# Residue replacements in a minibinder against a NifU domain protein

The target is NIF system FeS cluster assembly NifU C-terminal domain-containing protein.

Target sequence: MPSRQVSLSVNDAPIALNNFVREYIDHVVDGILASLRGTGEIKSIDLSIEGDRVSIVLNNADLPLNPFVTRIIRNTIMGMVSSLKRVSTIEKMQIIIKK

Starting binder: SKRLRAFAAELKEASEDLMAIAANFLSIRDGIRSYRINNAGRMSKGDKRFAANMEKLLLRDAQLGIRTAKRDRAELVRVRARLGLGPDEDVDDN

Folding the sequences together gives this model.
Amino acid sequence: MPSRQVSLSVNDAPIALNNFVREYIDHVVDGILASLRGTGEIKSIDLSIEGDRVSIVLNNADLPLNPFVTRIIRNTIMGMVSSLKRVSTIEKMQIIIKK
Amino acid sequence: SKRLRAFAAELKEASEDLMAIAANFLSIRDGIRSYRINNAGRMSKGDKRFAANMEKLLLRDAQLGIRTAKRDRAELVRVRARLGLGPDEDVDDN
Repeated sequence: MPSRQVSLSVNDAPIALNNFVREYIDHVVDGILASLRGTGEIKSIDLSIEGDRVSIVLNNADLPLNPFVTRIIRNTIMGMVSSLKRVSTIEKMQIIIKK
Repeated sequence: SKRLRAFAAELKEASEDLMAIAANFLSIRDGIRSYRINNAGRMSKGDKRFAANMEKLLLRDAQLGIRTAKRDRAELVRVRARLGLGPDEDVDDN
């Protein structure tokens, strides 16, 4: 039973996600956080990208990122989101996940 | 029915999106690997570890995406058959 809520907005507009893509995004974001060496229990994630800036708020606390980590996370998330047929040019985007 | 036609459209779109994501993930992984090989002497231990972790993640999730896309495609064929359509025949969007 899915209890997770995943939302995506691009340029302040909500992007409709089918269940398959929604679950995939959730899985990818979980993996990125695990790659940062253990984040404990994940209750909420607010991931925002605008230009070269990446902001991750994990359980209502800012997650510090160095420039190298920021670049890889940006490329990975942008590569995923830009691949979606419903998404065009991305000036800013936000993924919100509630678990 | 209307519900079954909507599900077929969802399966088609998801499978195509997941394949496109997988291709991009493999490309990003190759870029990280090339950077790491070419810059190992200038990278911190933490950055090397994160890069290696992301290379593994991108490969694993590309493979998962491909597997999921193939599963969704197989289901799409079954749904099309229930609608009286051929395996590659799209549902009319009225």

All structures and binding outcomes here are computed predictions, not measurements.

## Tryptophan for Leu11, leucine for Asn53

The first mutant puts tryptophan in place of binder Leu11, which touches target Phe20, and leucine in place of Asn53, which hydrogen-bonds to the backbone of target Ser35. Set against the starting design, its predicted binding is far inferior. No reliable pose emerges. Crowding or the lost hydrogen bond could be responsible, and the start remains the running best.

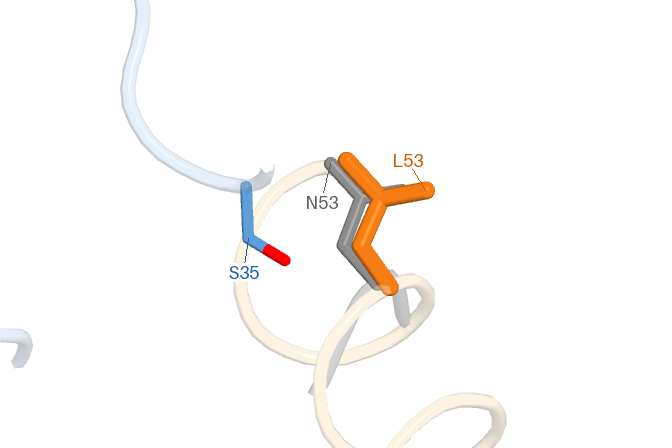
Leucine in place of Asn53 near target Ser35, with the old side chain gray, the new one orange and the target blue. Each close-up shows one of several predicted models, with close polar atoms joined by dashes; only those that persist from model to model count as bonds in the text.

## Glutamine for Arg73

Glutamine in place of binder Arg73 changes a second-helix residue with no stable target contact. Modelled binding parallels the running best. Glutamine finds no partner either, so this charge seems unimportant, and the replacement is not kept.

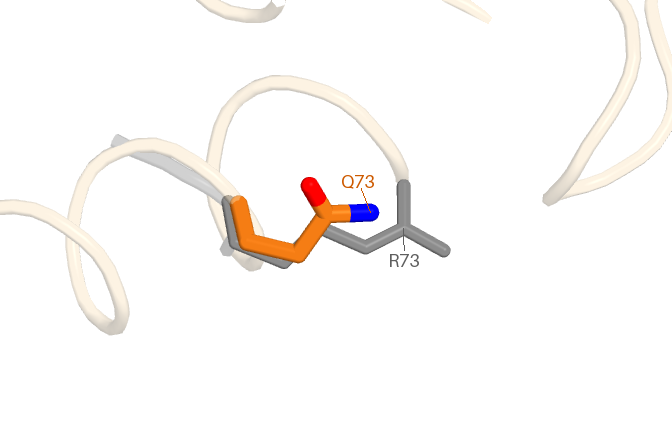
Glutamine in place of Arg73, with no target residue close enough to show.

## Glutamate for Ile21

Binder Ile21, in the first helix, rests against target Tyr24 and Met80. With glutamate in its place, predicted binding is much worse. The binder has no dependable placement, probably because burying a carboxylate against these largely nonpolar side chains is costly.

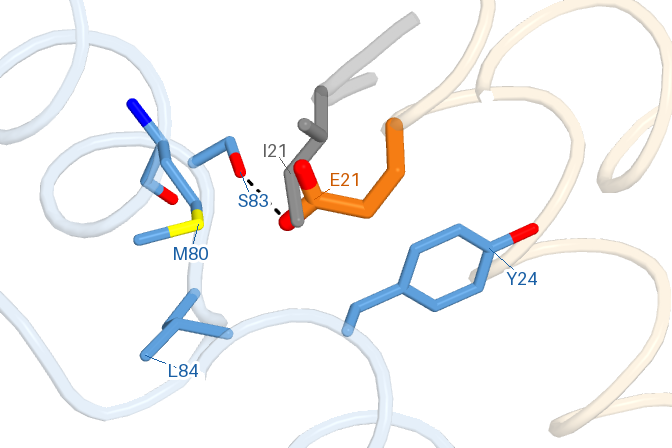
Glutamate in place of Ile21, with target Tyr24, Met80, Ser83 and Leu84.

## Lysine for Asn24

Binder Asn24 hydrogen-bonds to target Ser83 and the backbone of Gly79. With lysine in its place, binding is predicted to be stronger than in the running best. Lysine gives up both hydrogen bonds and lies against Gly79, where its long aliphatic stem may cover the surface that glycine leaves open. This mutant becomes the running best.

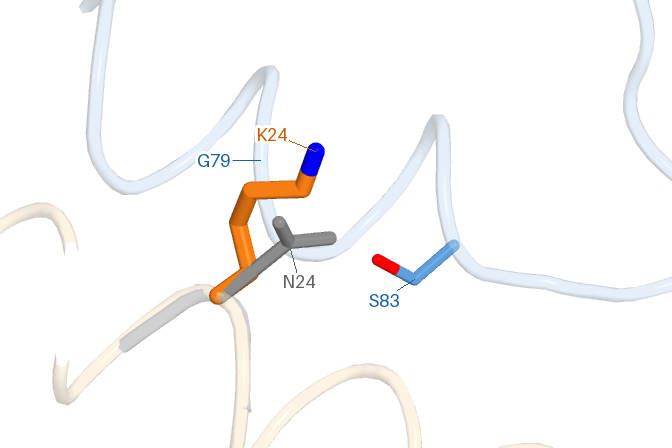
Lysine in place of Asn24, beside target Gly79 and Ser83.

## Leucine for Gly65

Next comes leucine in place of binder Gly65, which only grazes target Tyr24. Against the running best, computed binding is far inferior. Leucine does reach Tyr24, but binder Ile21 loses that ring, and binder Glu10 and Glu13 lose packing with target Phe20 and Arg86. The added bulk probably displaces the first helix.

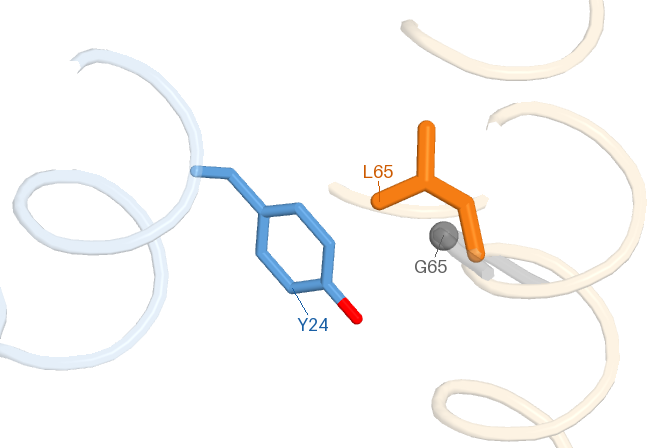
Leucine in place of Gly65, beside target Tyr24.

## Leucine for Asp47, methionine for Leu64

Leucine goes in place of binder Asp47, which hydrogen-bonds to target Asn66 and touches Phe68, and methionine in place of binder Leu64, which meets target Tyr24 and His27. The mutant is predicted to underperform the running best by a wide margin. Both positions keep their packing partners, but the hydrogen bond disappears and binder Phe50 loses target Ile73. Either replacement could be the cause.

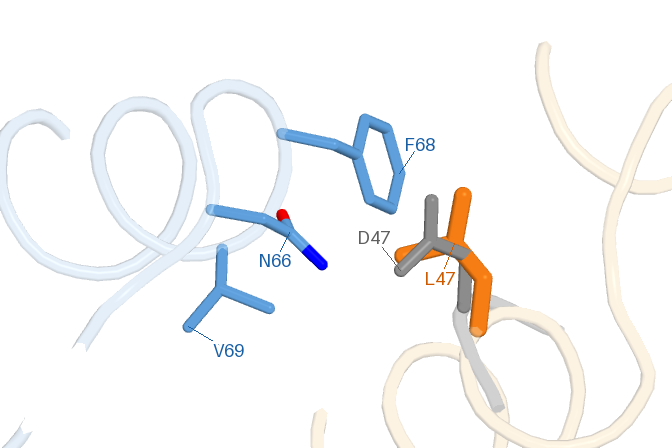
Leucine in place of Asp47, with target Asn66, Phe68 and Val69.

## Threonine for Ile32, glutamine for Glu89

This mutant has threonine in place of binder Ile32, which contacts target Ile72, and glutamine in place of binder Glu89, a loop residue with no lasting contact. Predicted binding is essentially unaffected. Threonine only brushes Ile72, while binder Ile28 and Leu58 pick up target Asn75 and Thr76, perhaps compensating. The pair is not adopted.

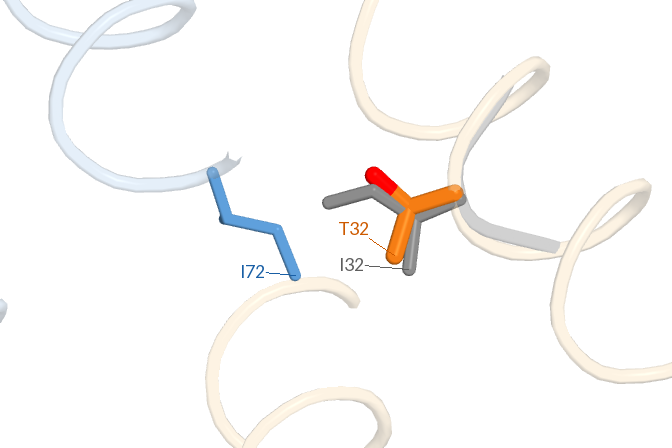
Threonine in place of binder Ile32, near target Ile72.

## Valine for Ile32

Valine in place of binder Ile32 shortens the side chain facing target Ile72. Modelled binding is much weaker than in the running best. Valine still meets Ile72, and binder Ile28 again gains target Asn75. These contacts do not explain the drop, especially as the mutant with similarly sized threonine holds level.

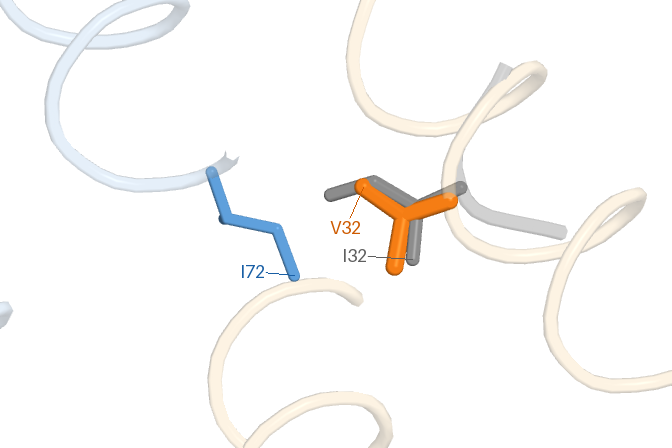
Valine in place of binder Ile32, near target Ile72.

## Isoleucine for Thr68, glutamine for Glu89

Here the binder has isoleucine in place of Thr68, in the second helix, and glutamine in place of Glu89. Neither original residue contacts the target consistently. Compared with the running best, predicted binding is far superior.

Ile68 lightly touches target Phe20 and Tyr24, while binder Gln89 still has no steady partner. A nonpolar side chain may suit those aromatic rings better than a hydroxyl does, but neither replacement is tested alone. Both join Lys24 in the new running best.

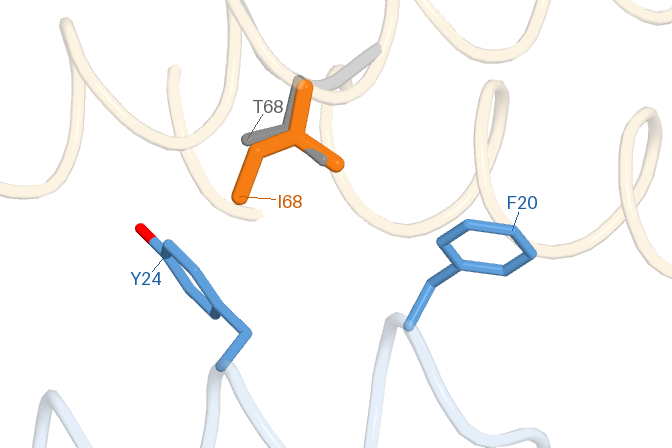
Isoleucine in place of Thr68, with target Phe20 and Tyr24.

## Glutamate for Phe50

Binder Phe50 nestles among target Ser35, Leu36, Val69, Ile72 and Ile73. With glutamate in its place, computed binding underperforms the running best. Glutamate retains only Val69, and binder Leu57 loses target Gly31 and Ile32. A charged group is probably a poor fit for this hydrophobic patch.

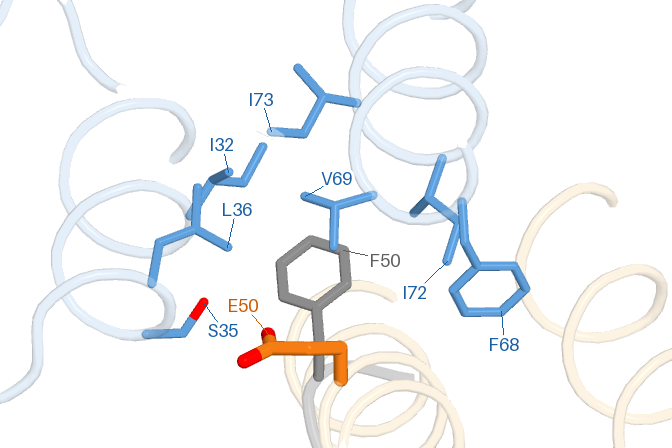
Glutamate in place of Phe50, among target residues including Ser35, Leu36, Val69, Ile72 and Ile73.

## Asparagine for Ala20, methionine for Phe50

Asparagine in place of binder Ala20, which skims target Ser83, accompanies methionine in place of binder Phe50 in that same hydrophobic patch. Under these replacements, predicted binding is worse. Asn20 remains marginal, Met50 misses target Ile72 and Ile73, and binder Glu16 stops packing against target Lys85. Methionine may fill the patch less fully than a ring, though asparagine could also contribute.

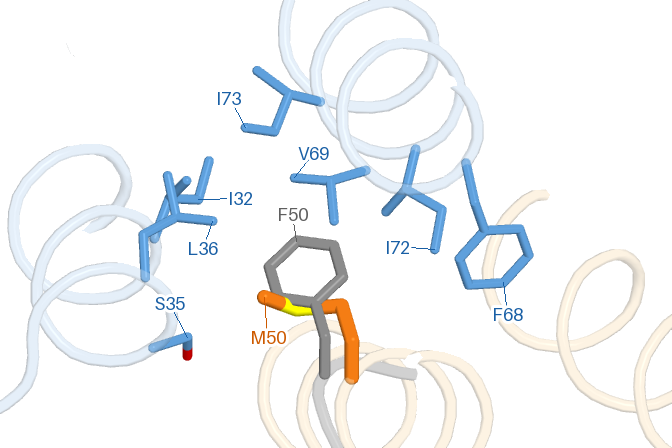
Methionine in place of Phe50, among target residues including Ser35, Leu36, Val69, Ile72 and Ile73.

## Tyrosine for Phe25, proline for Asp61

Binder Phe25 contacts target Tyr24, Val28, Thr76 and Met80. Binder Asp61 touches target Val28 and hydrogen-bonds to His27 and, through its own backbone, Tyr24. With tyrosine in place of Phe25 and proline in place of Asp61, binding is expected to be far weaker than in the running best. No trustworthy pose results. A buried hydroxyl and a proline-distorted helix are both plausible causes.

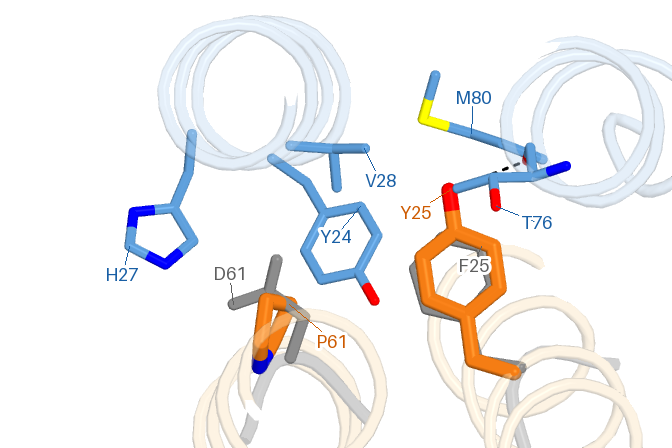
Tyrosine in place of Phe25 and proline in place of Asp61, with target Tyr24, His27, Val28, Thr76 and Met80.

## Tryptophan for Asp72

Tryptophan in place of binder Asp72 enlarges a residue lying against target Phe20. Set against the running best, modelled binding is inferior. Tryptophan keeps Phe20, but binder Glu10, Asp61 and Leu64 lose packing with target Phe20, Val28 and Tyr24, respectively. The large ring seems to fit only at the expense of other contacts.

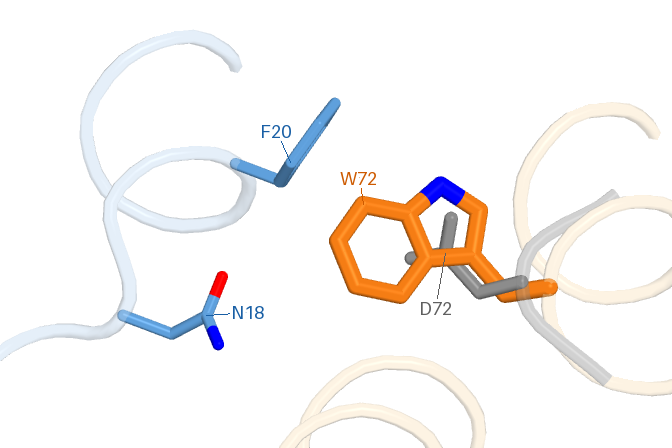
Tryptophan in place of Asp72, with target Asn18 and Phe20.

## Proline for Glu10, leucine for Ala14

Binder Glu10 touches target Asn18 and Phe20 and hydrogen-bonds to the backbone of Asn19, while binder Ala14 also meets Phe20. With proline in place of Glu10 and leucine in place of Ala14, predicted binding falls far short of the running best. Pro10 has no stable contact. Leu14 holds target Phe20, but binder Phe7 and Leu11 lose it. Helix disruption, crowding or both may be at work.

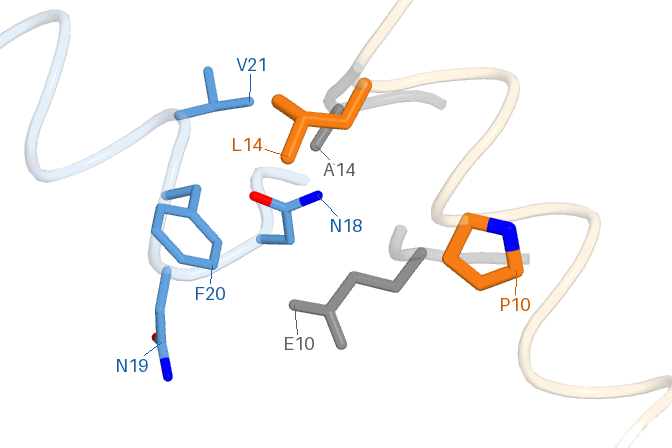
Proline in place of Glu10 and leucine in place of Ala14, with target Asn18, Asn19, Phe20 and Val21.

## Leucine for Asp17

Binder Asp17 sits against target Leu84 and hydrogen-bonds to the backbone of Lys85. With leucine in its place, computed binding is much worse. Leucine keeps Leu84 but cannot form the hydrogen bond, and binder Glu13 and Glu16 lose packing with target Arg86 and Lys85. Aspartate probably anchors this target loop, and a new hydrogen bond from binder Lys24 to target Ser82 does not compensate.

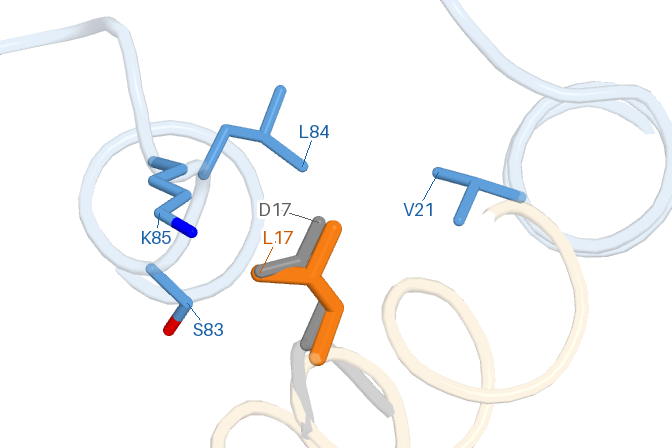
Leucine in place of Asp17, with target Val21, Ser83, Leu84 and Lys85.

## Leucine for Glu10, alanine for Gly65

This mutant combines leucine in place of binder Glu10, the partner of target Asn18 through Phe20, with alanine in place of binder Gly65, at the edge of target Tyr24. Predicted binding is weaker than in the running best. The binder docks differently, with Leu10 on target Asn66 and Phe68, and Ala65 on target Ile72. Either replacement may disfavor the original arrangement.

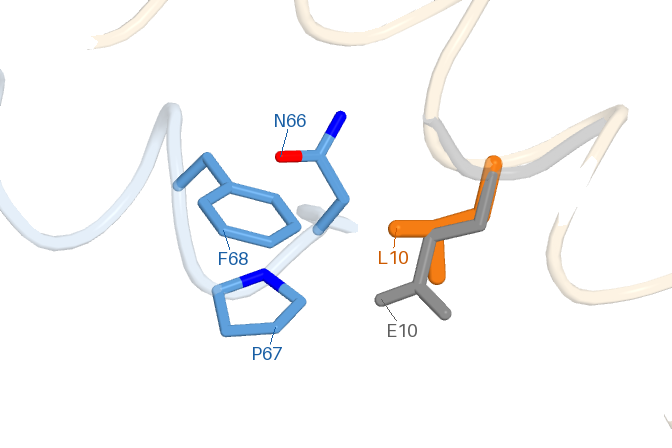
Leucine in place of Glu10, with the old binder overlaid on the new pose near target Asn66, Pro67 and Phe68.

## Lysine for Leu18

Lysine in place of binder Leu18 changes another partner of target Tyr24. Compared with the running best, predicted binding is far inferior. Lysine contacts target Phe20 instead, while binder Glu10 loses Phe20 and binder Leu64 loses Tyr24. A charge probably unsettles the packing around these rings.

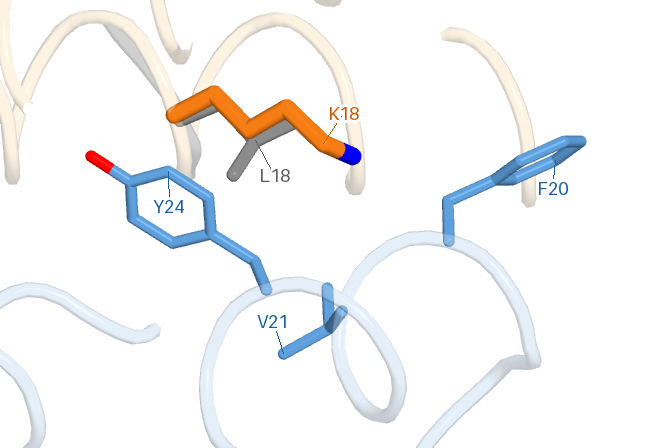
Lysine in place of Leu18, with target Phe20, Val21 and Tyr24.

## What this target wants from a binder

The best design carries lysine in place of Asn24, isoleucine in place of Thr68 and glutamine in place of Glu89. It is predicted to bind far better than the start, with a confidently modelled interface.

Final binder: SKRLRAFAAELKEASEDLMAIAAKFLSIRDGIRSYRINNAGRMSKGDKRFAANMEKLLLRDAQLGIRIAKRDRAELVRVRARLGLGPDQDVDDN

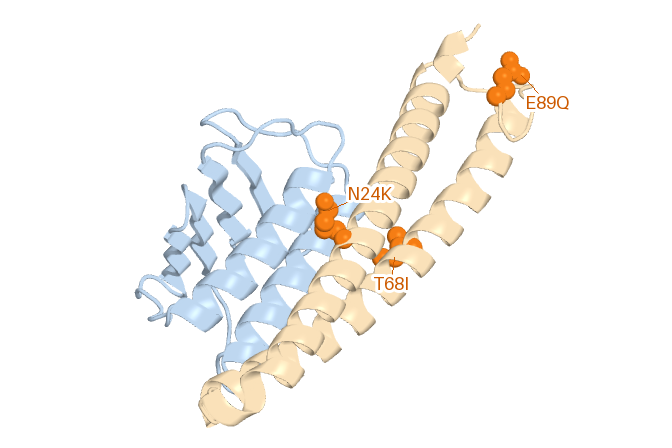
The final complex, with the target pale blue, the binder pale orange and side chains that differ from the start as orange spheres.

The predictions favor two helices with a nonpolar face. Binder Leu18, Ile21 and Phe25 cover the area around target Tyr24 and Met80, and an aromatic Phe50 fills the patch around target Leu36, Val69 and Ile73. They also favor Asp17 hydrogen-bonding to the target's Lys85 backbone. Binder Glu10, Asp47 and Asp61 supply further hydrogen bonds, though these positions are tested only in paired replacements.

The predicted gains come from outside that core: lysine at binder position 24, and isoleucine at 68 together with glutamine at 89. The predictions disfavor charges at binder positions 18, 21 and 50, valine at 32, and bulky side chains at 65 and 72, where a larger residue costs contacts elsewhere. Both mutants that put proline in a helix also fare poorly.